# Minibinder variants against a DUF4352 domain-containing protein

The target was a DUF4352 domain-containing protein: MKNKILKEKLKMKLKILLSSVLATSIIISGCSTKTENTTTQSVATPQTSNNDKQSTIINEGGLHSEEKFKKETSVSKENNAFKVTITGIKLSTLSFDNTFNAQRLQSAKLEANTEYTSVLLRISIENKLTKNADINPNTSHLLIKDTKEQVEQNQYIAGWKETTYLPGAEKEMTILFIAKKSKVNDIKNISLNIDSPYTQGDYTRYESLTVDLNNIQ

The starting minibinder was: SKDDAEKYKKIKKEDIEDLIEITEENIEEAESSLPPQFFKALLDTLEEIEENIEKMTNKDIVDDLLFMALSVLDFEDDKGFIYFLEEFLEAIN

Predicted complex (target, then binder):
């Protein structure tokens, strides 16, 4: 009986984390009797590039991360089938100490006690067609134009992104890139490349999509 | 910052199965919206943990979940998943 109540509490907490309105819906959670100060943020306050003072620091389980820069964006590229929009970018320092799961680091080709830059993109993908189509964000790559560093997604980080889009469907997601060379202050101009999409059934191909985000900071 | 994983009872296979069930229920209940990539990532990670749990400490499990969370967390709430993990660890005590 206690386990059922605790399970329902955990289920609700997890659900709240993952709502696309989560930051705004904590305010509008109508049945929530605020037991804990789960602070709620209205979406009406987009943050500017001068948010270095609001650094979020994570030091948990041997993982160390500090947010250095975050910006809401609205930069799009489209072909005849899809529209891809970068809706945000977050730059953080990322490192792992010697206590972190060594096998996970080895599989991911990361080193303990080494500072990386994480580039987290929030994107939206829309199928503009009247038929089912596929687009694959899982094979996307990032070019950091300032340093000429090409960054592949780390295949050992969990999170497969769905590829099939119903007619008119729009999906929001995040893509993490771990830069090994570029530092936060180097990153001012990037491009995201997504491989050629195609329609289901007839496999008609459309051009790959490269979304340029310039003058970030 | 505190390292809470070592203070708690050992995470058991049944505890991971409970998280898998909770995650699956959240996926199934998202009827009109696209499933968040986070739920799929979490489920895949939990299944891997379940398979390897006898070789894993609480810290190893927390590390794997934090590593997964880097790839999929929303911009606005980096610490929300950490609070969720703390509540899970407290619930199994």
């Amino acid at each position: 009986m206690k386990n059922k109540i605790l399970k329902e509490k955990l289920k609700m907490k997890l659900k709240i984390l993952l709502s696309s309105v989560l930051a705004t819906s904590i305010i509008i959670s109508g049945c929530s009797t605020k037991t804990e100060n789960t602070t709620t943020q209205s979406v009406a306050t987009p943050q500017t590039s001068n948010n270095d003072k609001q650094s979020t620091i994570i030091n948990e389980g041997g993982l160390h991360s500090e947010e250095k820069f975050k910006k809401e964006t609205s930069v799009s590229k489209e072909n005849n089938a899809f529209k891809v929009t970068i809706t945000g970018i977050k730059l953080s320092t990322l490192s792992f100490d010697n206590t972190f799961n060594a096998q996970r680091l080895q599989s991911a080709k990361l080193e303990a006690n080494t500072e990386y830059t994480s580039v987290l993109l929030r994107i939206s993908i829309e199928n503009k067609l009247t038929k089912n189509a596929d687009i694959n964000p899982n094979t996307s790559h990032l070019l950091i134009k300032d340093t000429k560093e090409q960054v592949e997604q780390n295949q050992y980080i969990a999170g497969w992104k769905e590829t099939t889009y119903l007619p008119g469907a729009e999906k929001e997601m995040t893509i993490l890139f771990i830069a090994k060379k570029s530092k936060v202050n180097d990153i001012k101009n990037i491009s995201l490349n997504i491989d050629s999409p195609y329609t289901q059934g007839d496999y008609t191909r459309y051009e790959s999509l490269t979304v340029d985000l310039n003058n970030i900071q | 910052s505190k390292d809470d994983a070592e203070k708690y009872k050992k995470i058991k296979k049944e505890d991971i199965e409970d998280l898998i069930e909770i995650t699956e229920e959240n996926i199934e209940e998202a009827e009109s919206s696209l499933p968040p990539q986070f739920f799929k990532a979490l489920l895949d990670t939990l299944e891997e943990i379940e398979e390897n749990i006898e070789k894993m400490t609480n810290k190893d499990i927390v590390d794997d979940l934090l590593f997964m969370a880097l790839s999929v967390l929303d911009f606005e709430d980096d610490k929300g998943f950490i609070y969720f993990l703390e509540e899970f660890l407290e619930a199994i005590n």

All structures and binding effects described here were predicted by computation, not measured in a laboratory.

## The target's N-terminal helix and hydrophobic strand surface

Round 1 tested I22Q+L42Q+D64E. Binder I22, in helix 1, lay against target K7, L10 and K11; L42, in helix 2, touched target L14; and D64, in helix 3, bonded to target N101 and R104. Predicted affinity decreased. The binder shifted, with Q22 meeting target K11 and L14, Q42 only grazing the target, and E64 keeping the R104 salt bridge. Polar glutamines probably suited this leucine-rich target helix poorly.

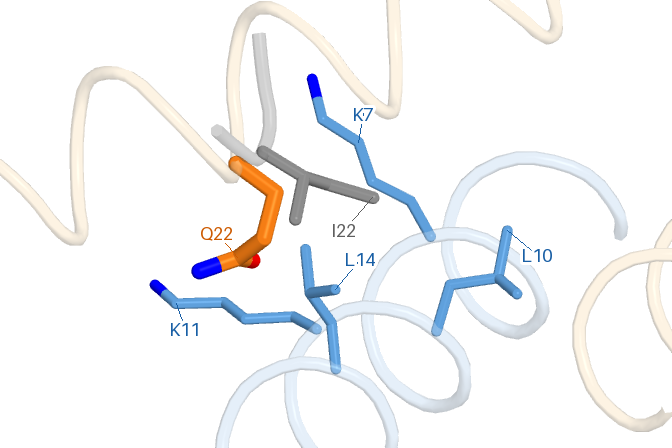
I22Q beside target K7, L10, K11 and L14, with the old side chain gray, the new one orange and target residues blue. Only one of the repeated predictions is pictured each time, with dashes for its possible hydrogen bonds; the text counts only contacts that most of the models share.

Round 2 paired A41K+F75E. Binder A41 skimmed target A158 and G159, while F75, in helix 4, nestled among target K70, G88, I89, K90, L120 and R122. Predicted binding was far weaker. No reliable complex emerged, but exchanging a well-packed ring for a carboxylate was a plausible cause.

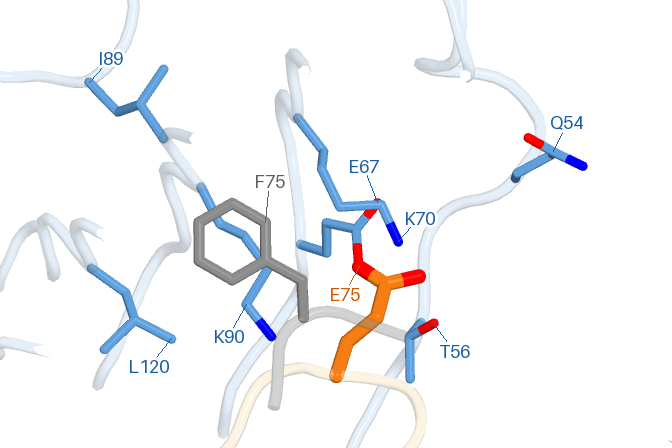
F75E, overlaid on the earlier pose, with target K70, I89, K90 and L120.

Round 3 combined P35Q+F67L+D77G. Binder P35 had no lasting contact, D77 brushed target L17, and F67, in helix 3, occupied a largely hydrophobic patch including target F96, F100, Y156 and I157. The variant outperformed the starting design in silico and became the template. Q35 hydrogen-bonded to the backbone of target K15 and touched L18, while L67 met target L63, F96, R104 and I157. G77 stayed marginal. The added bond or leucine's smaller size may have helped, though no mutation was isolated.

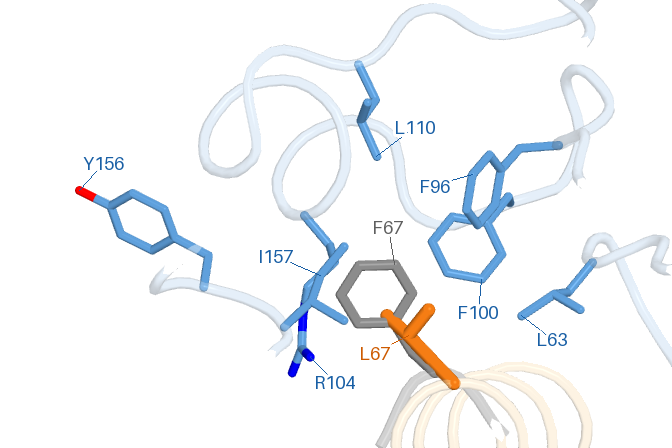
F67L among target L63, F96, F100, R104 and I157.

Round 4 introduced D64E+G77L+F84V. Binder D64 paired with target R104, G77 lay near target L17, and F84 rested on target L10 and L14. The modelled interface deteriorated. E64 retained the salt bridge, but neither L77 nor V84 held a contact, and the binder moved, losing helix 1 contacts with target K7. Valine was perhaps too short to reach the target leucines.

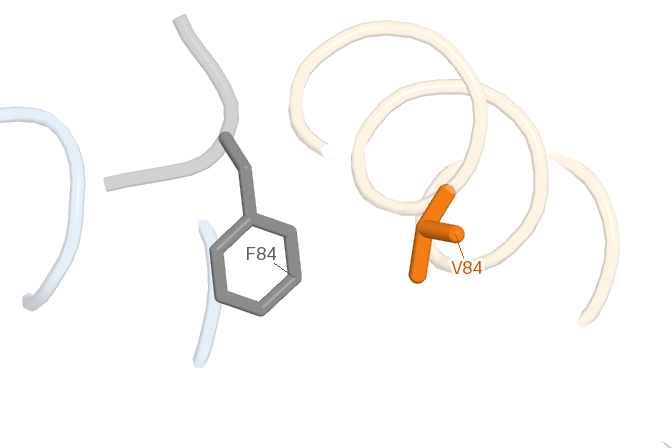
F84V, with the old binder overlaid on the new pose and no target residue near enough to draw.

In round 5, L66F enlarged a helix 3 side chain that leaned on target E60. Predicted affinity fell sharply. The binder could not be placed with confidence, suggesting that the site had little room for a rigid ring.

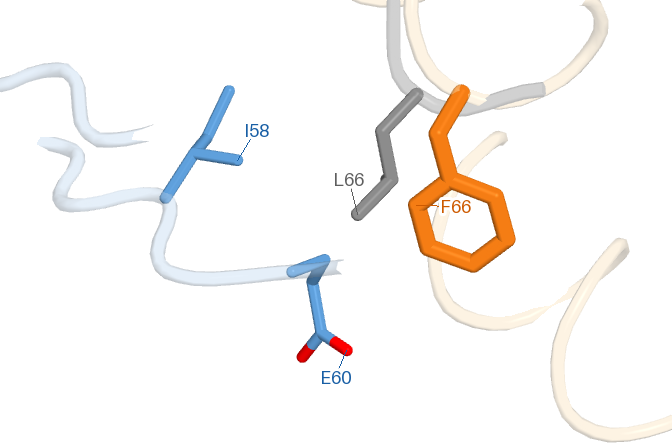
L66F with target I58 and E60.

Round 6 made L42T, at the helix 2 position touching target L14. This variant underperformed the template in silico. T42 had no persistent partner, and neighbouring binder F39 also lost target L14. Like the earlier glutamine, threonine probably lacked the nonpolar surface needed to maintain this cluster.

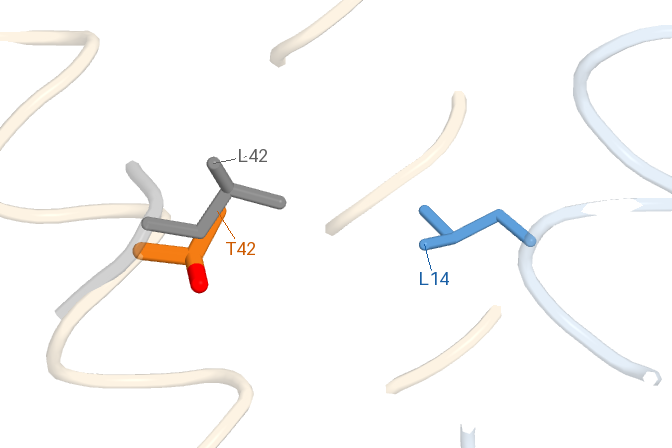
L42T next to target L14.

## The surfaces around target K90 and F100

Round 7 tested D64S+F75N. In the template, D64 formed a salt bridge with target R104, and F75 lay against target K90. Predicted binding was weaker. S64 hydrogen-bonded to target R104, and N75 to target K90 and the T56 backbone. These neutral bonds apparently did not repay the loss of a charge pair and an aromatic ring.

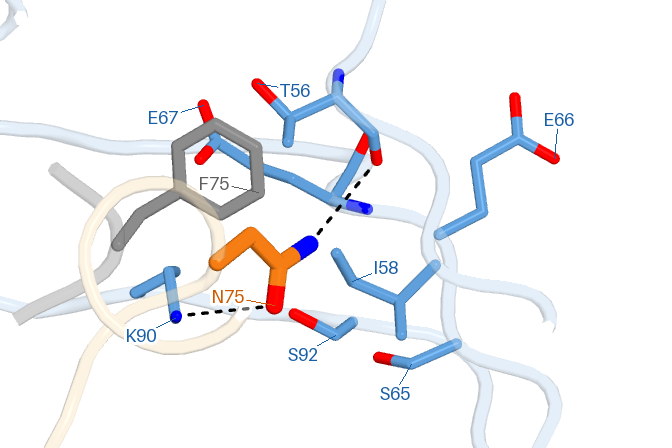
F75N near target T56, I58 and K90.

Round 8 brought together E29D+D63I+E86F. Binder E29 bridged target K11 and K15, D63 touched target F100 and bonded to the G62 backbone, and E86 sat near the similarly charged target E60. Predicted affinity decreased greatly. The shorter D29 kept only target K11, I63 lay on target G61, L63 and F100 without the hydrogen bond, and F86 met target E60. Lost polar interactions may have outweighed any relief of repulsion.

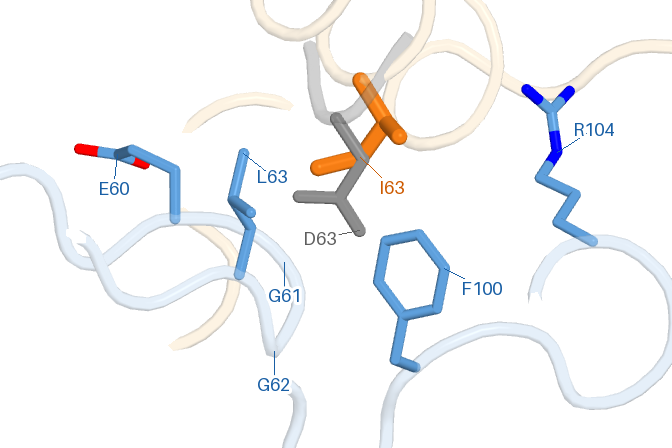
D63I with target G61, G62, L63 and F100.

## Binder helix 2 and the target strand around E172

In round 9, L34K replaced a binder leucine resting on target E172 and M173. Predicted affinity was essentially unchanged, and the template was retained. K34 found no stable partner, even in the acidic target E172, so the leucine's contacts seemed dispensable in this background.

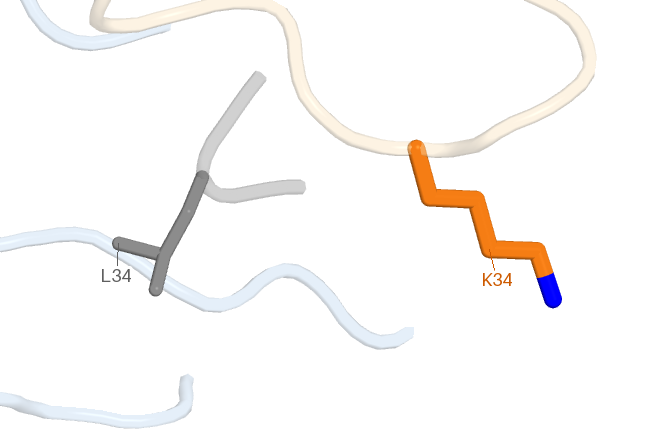
L34K, with the old binder overlaid on the new pose and no target residue within drawing range.

Round 10 made P36E, at a helix 2 position without a regular target contact in the template. Predicted affinity rose, and the mutation was carried forward. E36 had no steady partner either, and the contacts did not explain the gain. Glutamate may have stabilized the helix, since proline lacks a backbone amide hydrogen.

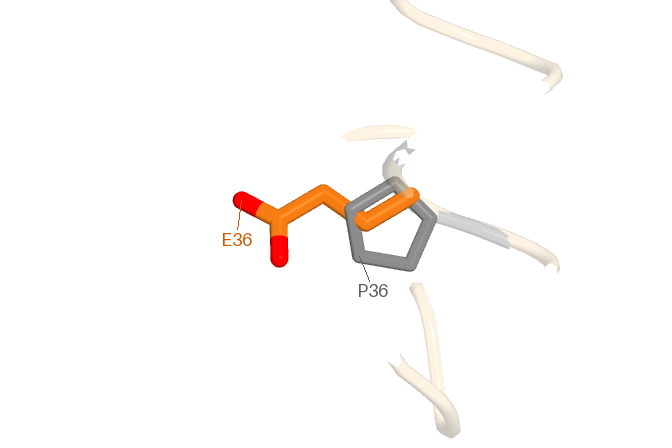
P36E, with no target residue close enough to show.

Round 11 tested S33H+L34K. Binder S33 touched target K171 and hydrogen-bonded to the E172 backbone, while L34 covered target E172 and M173. The modelled interface deteriorated markedly. H33 met target E162 and K171 without that bond, and K34 scarcely reached the target. Because L34K alone had been neutral, suspicion fell on the histidine or the combination, although the template had since changed.

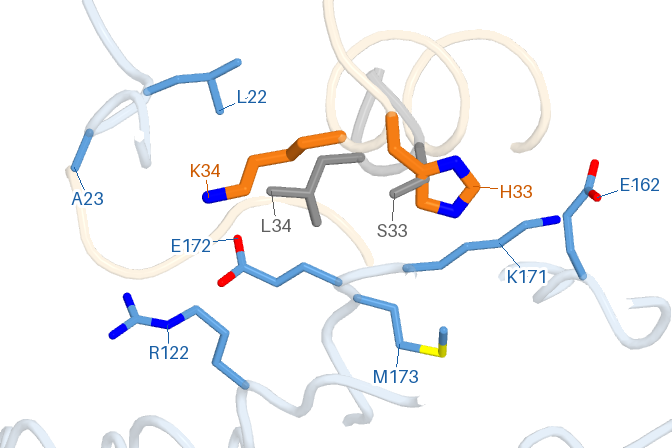
S33H+L34K near target E162, K171, E172 and M173.

## Binder helices 3 and 4 around target E60

In round 12, I82L altered a helix 4 residue lying against target I58 and E60. Predicted binding stayed about the same, and the template kept I82. L82 had the same partners, suggesting that nonpolar bulk mattered more than the position of the branch.

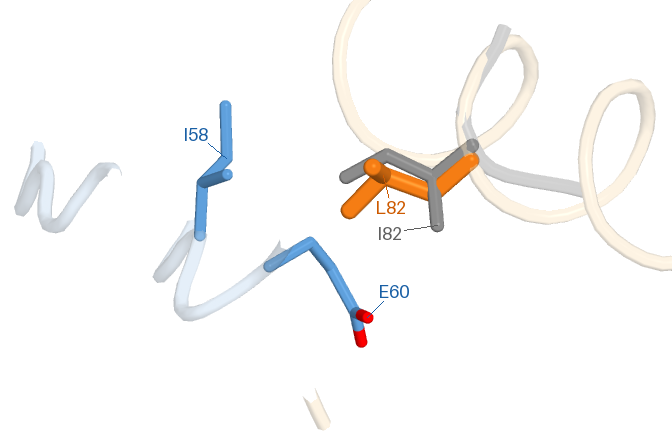
I82L beside target I58 and E60.

Round 13 paired D63N+A91E. Binder D63 contacted target F100 and N101, bonding to the latter's backbone, and A91 touched target L6. The variant roughly matched the template in silico and was not adopted. N63 preserved those contacts and also bonded to the target G61 backbone, while E91 still met target L6. Considered alongside D63I, this implied that binder position 63 needed hydrogen bonding more than charge.

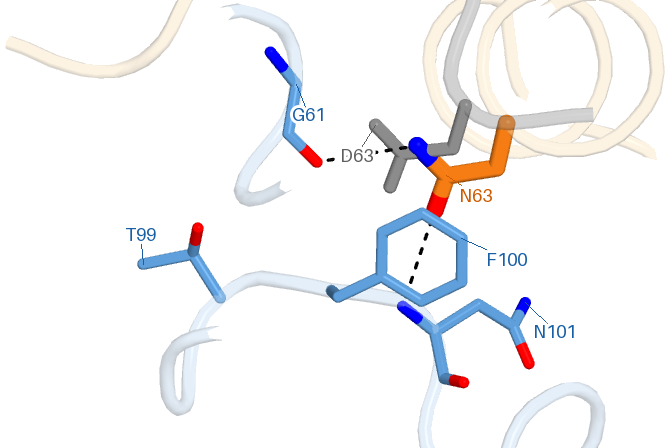
D63N with target G61, T99, F100 and N101.

Round 14 combined L66H+F75H+E87D. Binder L66 touched target E60, F75 sat in the site around target K90 and L120, and E87 paired with target K9 while contacting K13. Predicted affinity fell steeply. No dependable pose was available to interpret, but the result agreed with earlier losses in variants that replaced binder L66 or F75.

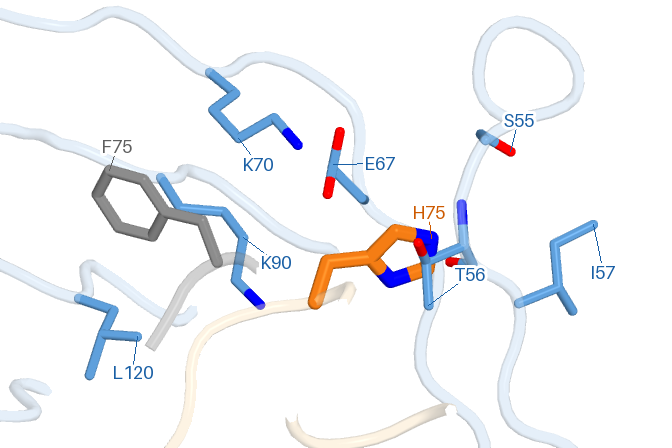
F75H, overlaid on the earlier pose, with target T56, K70, K90 and L120.

## From the target's N-terminal helix to its I58 strand

Round 15 introduced N26Y+L34Y. Binder N26 lay against target K11 and K15, bonding to the K11 backbone, and L34 touched target E172 and M173. Predicted binding was much weaker. Y26 added contact with target L14 and a bond to the K15 backbone, and Y34 met target R122 and E172. However, binder D18 and E29 lost salt bridges to target K7 and K11, respectively. The bulky rings may have made their contacts at the expense of existing ones.

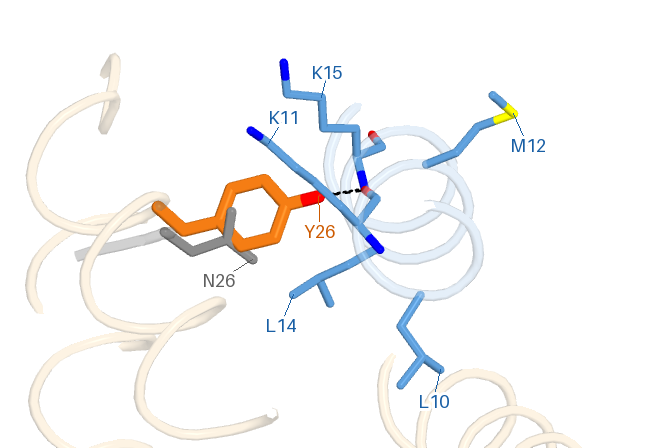
N26Y among target L10, K11, M12, L14 and K15.

In round 16, G77I added a side chain early in helix 4, where glycine had only grazed target L17. Predicted affinity decreased. I77 made no lasting contact and the remaining interface was unchanged, leaving no clear explanation. Since the G77L variant had also underperformed, glycine's small size or backbone freedom may have mattered.

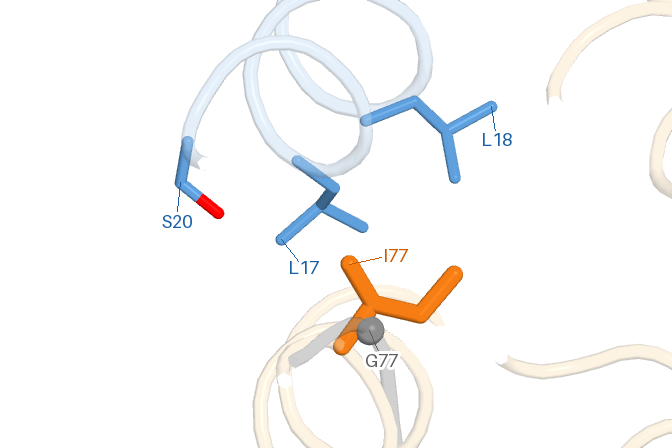
G77I near target L17, L18 and S20.

Round 17 tested D3L+D78L. Binder D3, in the N-terminal loop, had no consistent partner, while D78, in helix 4, formed a salt bridge with target K90. The modelled interface improved, and both mutations were kept. L78 settled against target I58, L3 brushed target E60 and G61, and binder Q37 gained contact with target W160. Hydrophobic packing may have been worth more than the salt bridge, though neither mutation was tested alone.

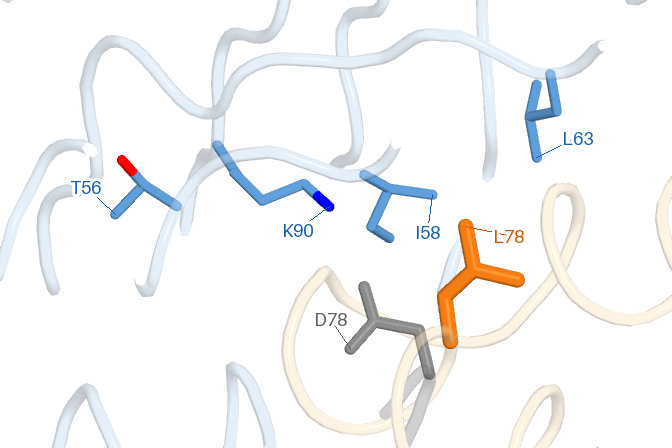
D78L with target T56, I58, L63 and K90.

## The whole interface

The best design carried D3L+P35Q+P36E+F67L+D77G+D78L and far outperformed the starting design in silico.

Its sequence was: SKLDAEKYKKIKKEDIEDLIEITEENIEEAESSLQEQFFKALLDTLEEIEENIEKMTNKDIVDDLLLMALSVLDFEGLKGFIYFLEEFLEAIN

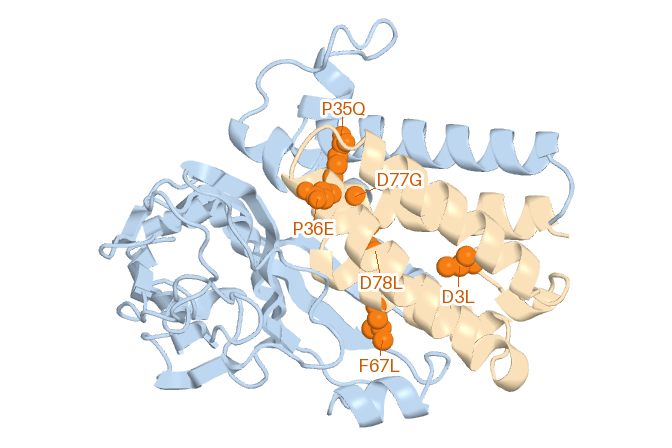
The final complex, with the target pale blue, the binder pale orange and side chains differing from the start as orange spheres.

Along the target's N-terminal helix, the predictions favored hydrophobic residues bordered by acidic ones. Binder F38, F39, L42 and F84 covered target L14 and L18, while binder D18, E21, E25, E29 and E87 paired with target lysines. Variants with a polar residue at binder position 42 or a smaller one at 84 underperformed.

On the rest of the target, they favored aliphatic side chains of moderate size: leucine at binder position 66, L67 against target F96, F100 and I157, L78 against target I58, and isoleucine or leucine at binder position 82. Binder F75 finished against target T56 to I58 and S65 to E67. Although its partners varied between models, every variant with a polar replacement there had weaker predicted binding, always alongside other mutations. The favored polar contacts came from aspartate or asparagine at binder position 63, bonding to the target backbone, and from binder D64, opposite target R104.

Finally, the predictions favored glutamate over proline at binder position 36 and glycine over large aliphatic residues at 77. They argued against a ring at binder position 66 and, less directly, at 26 and 33.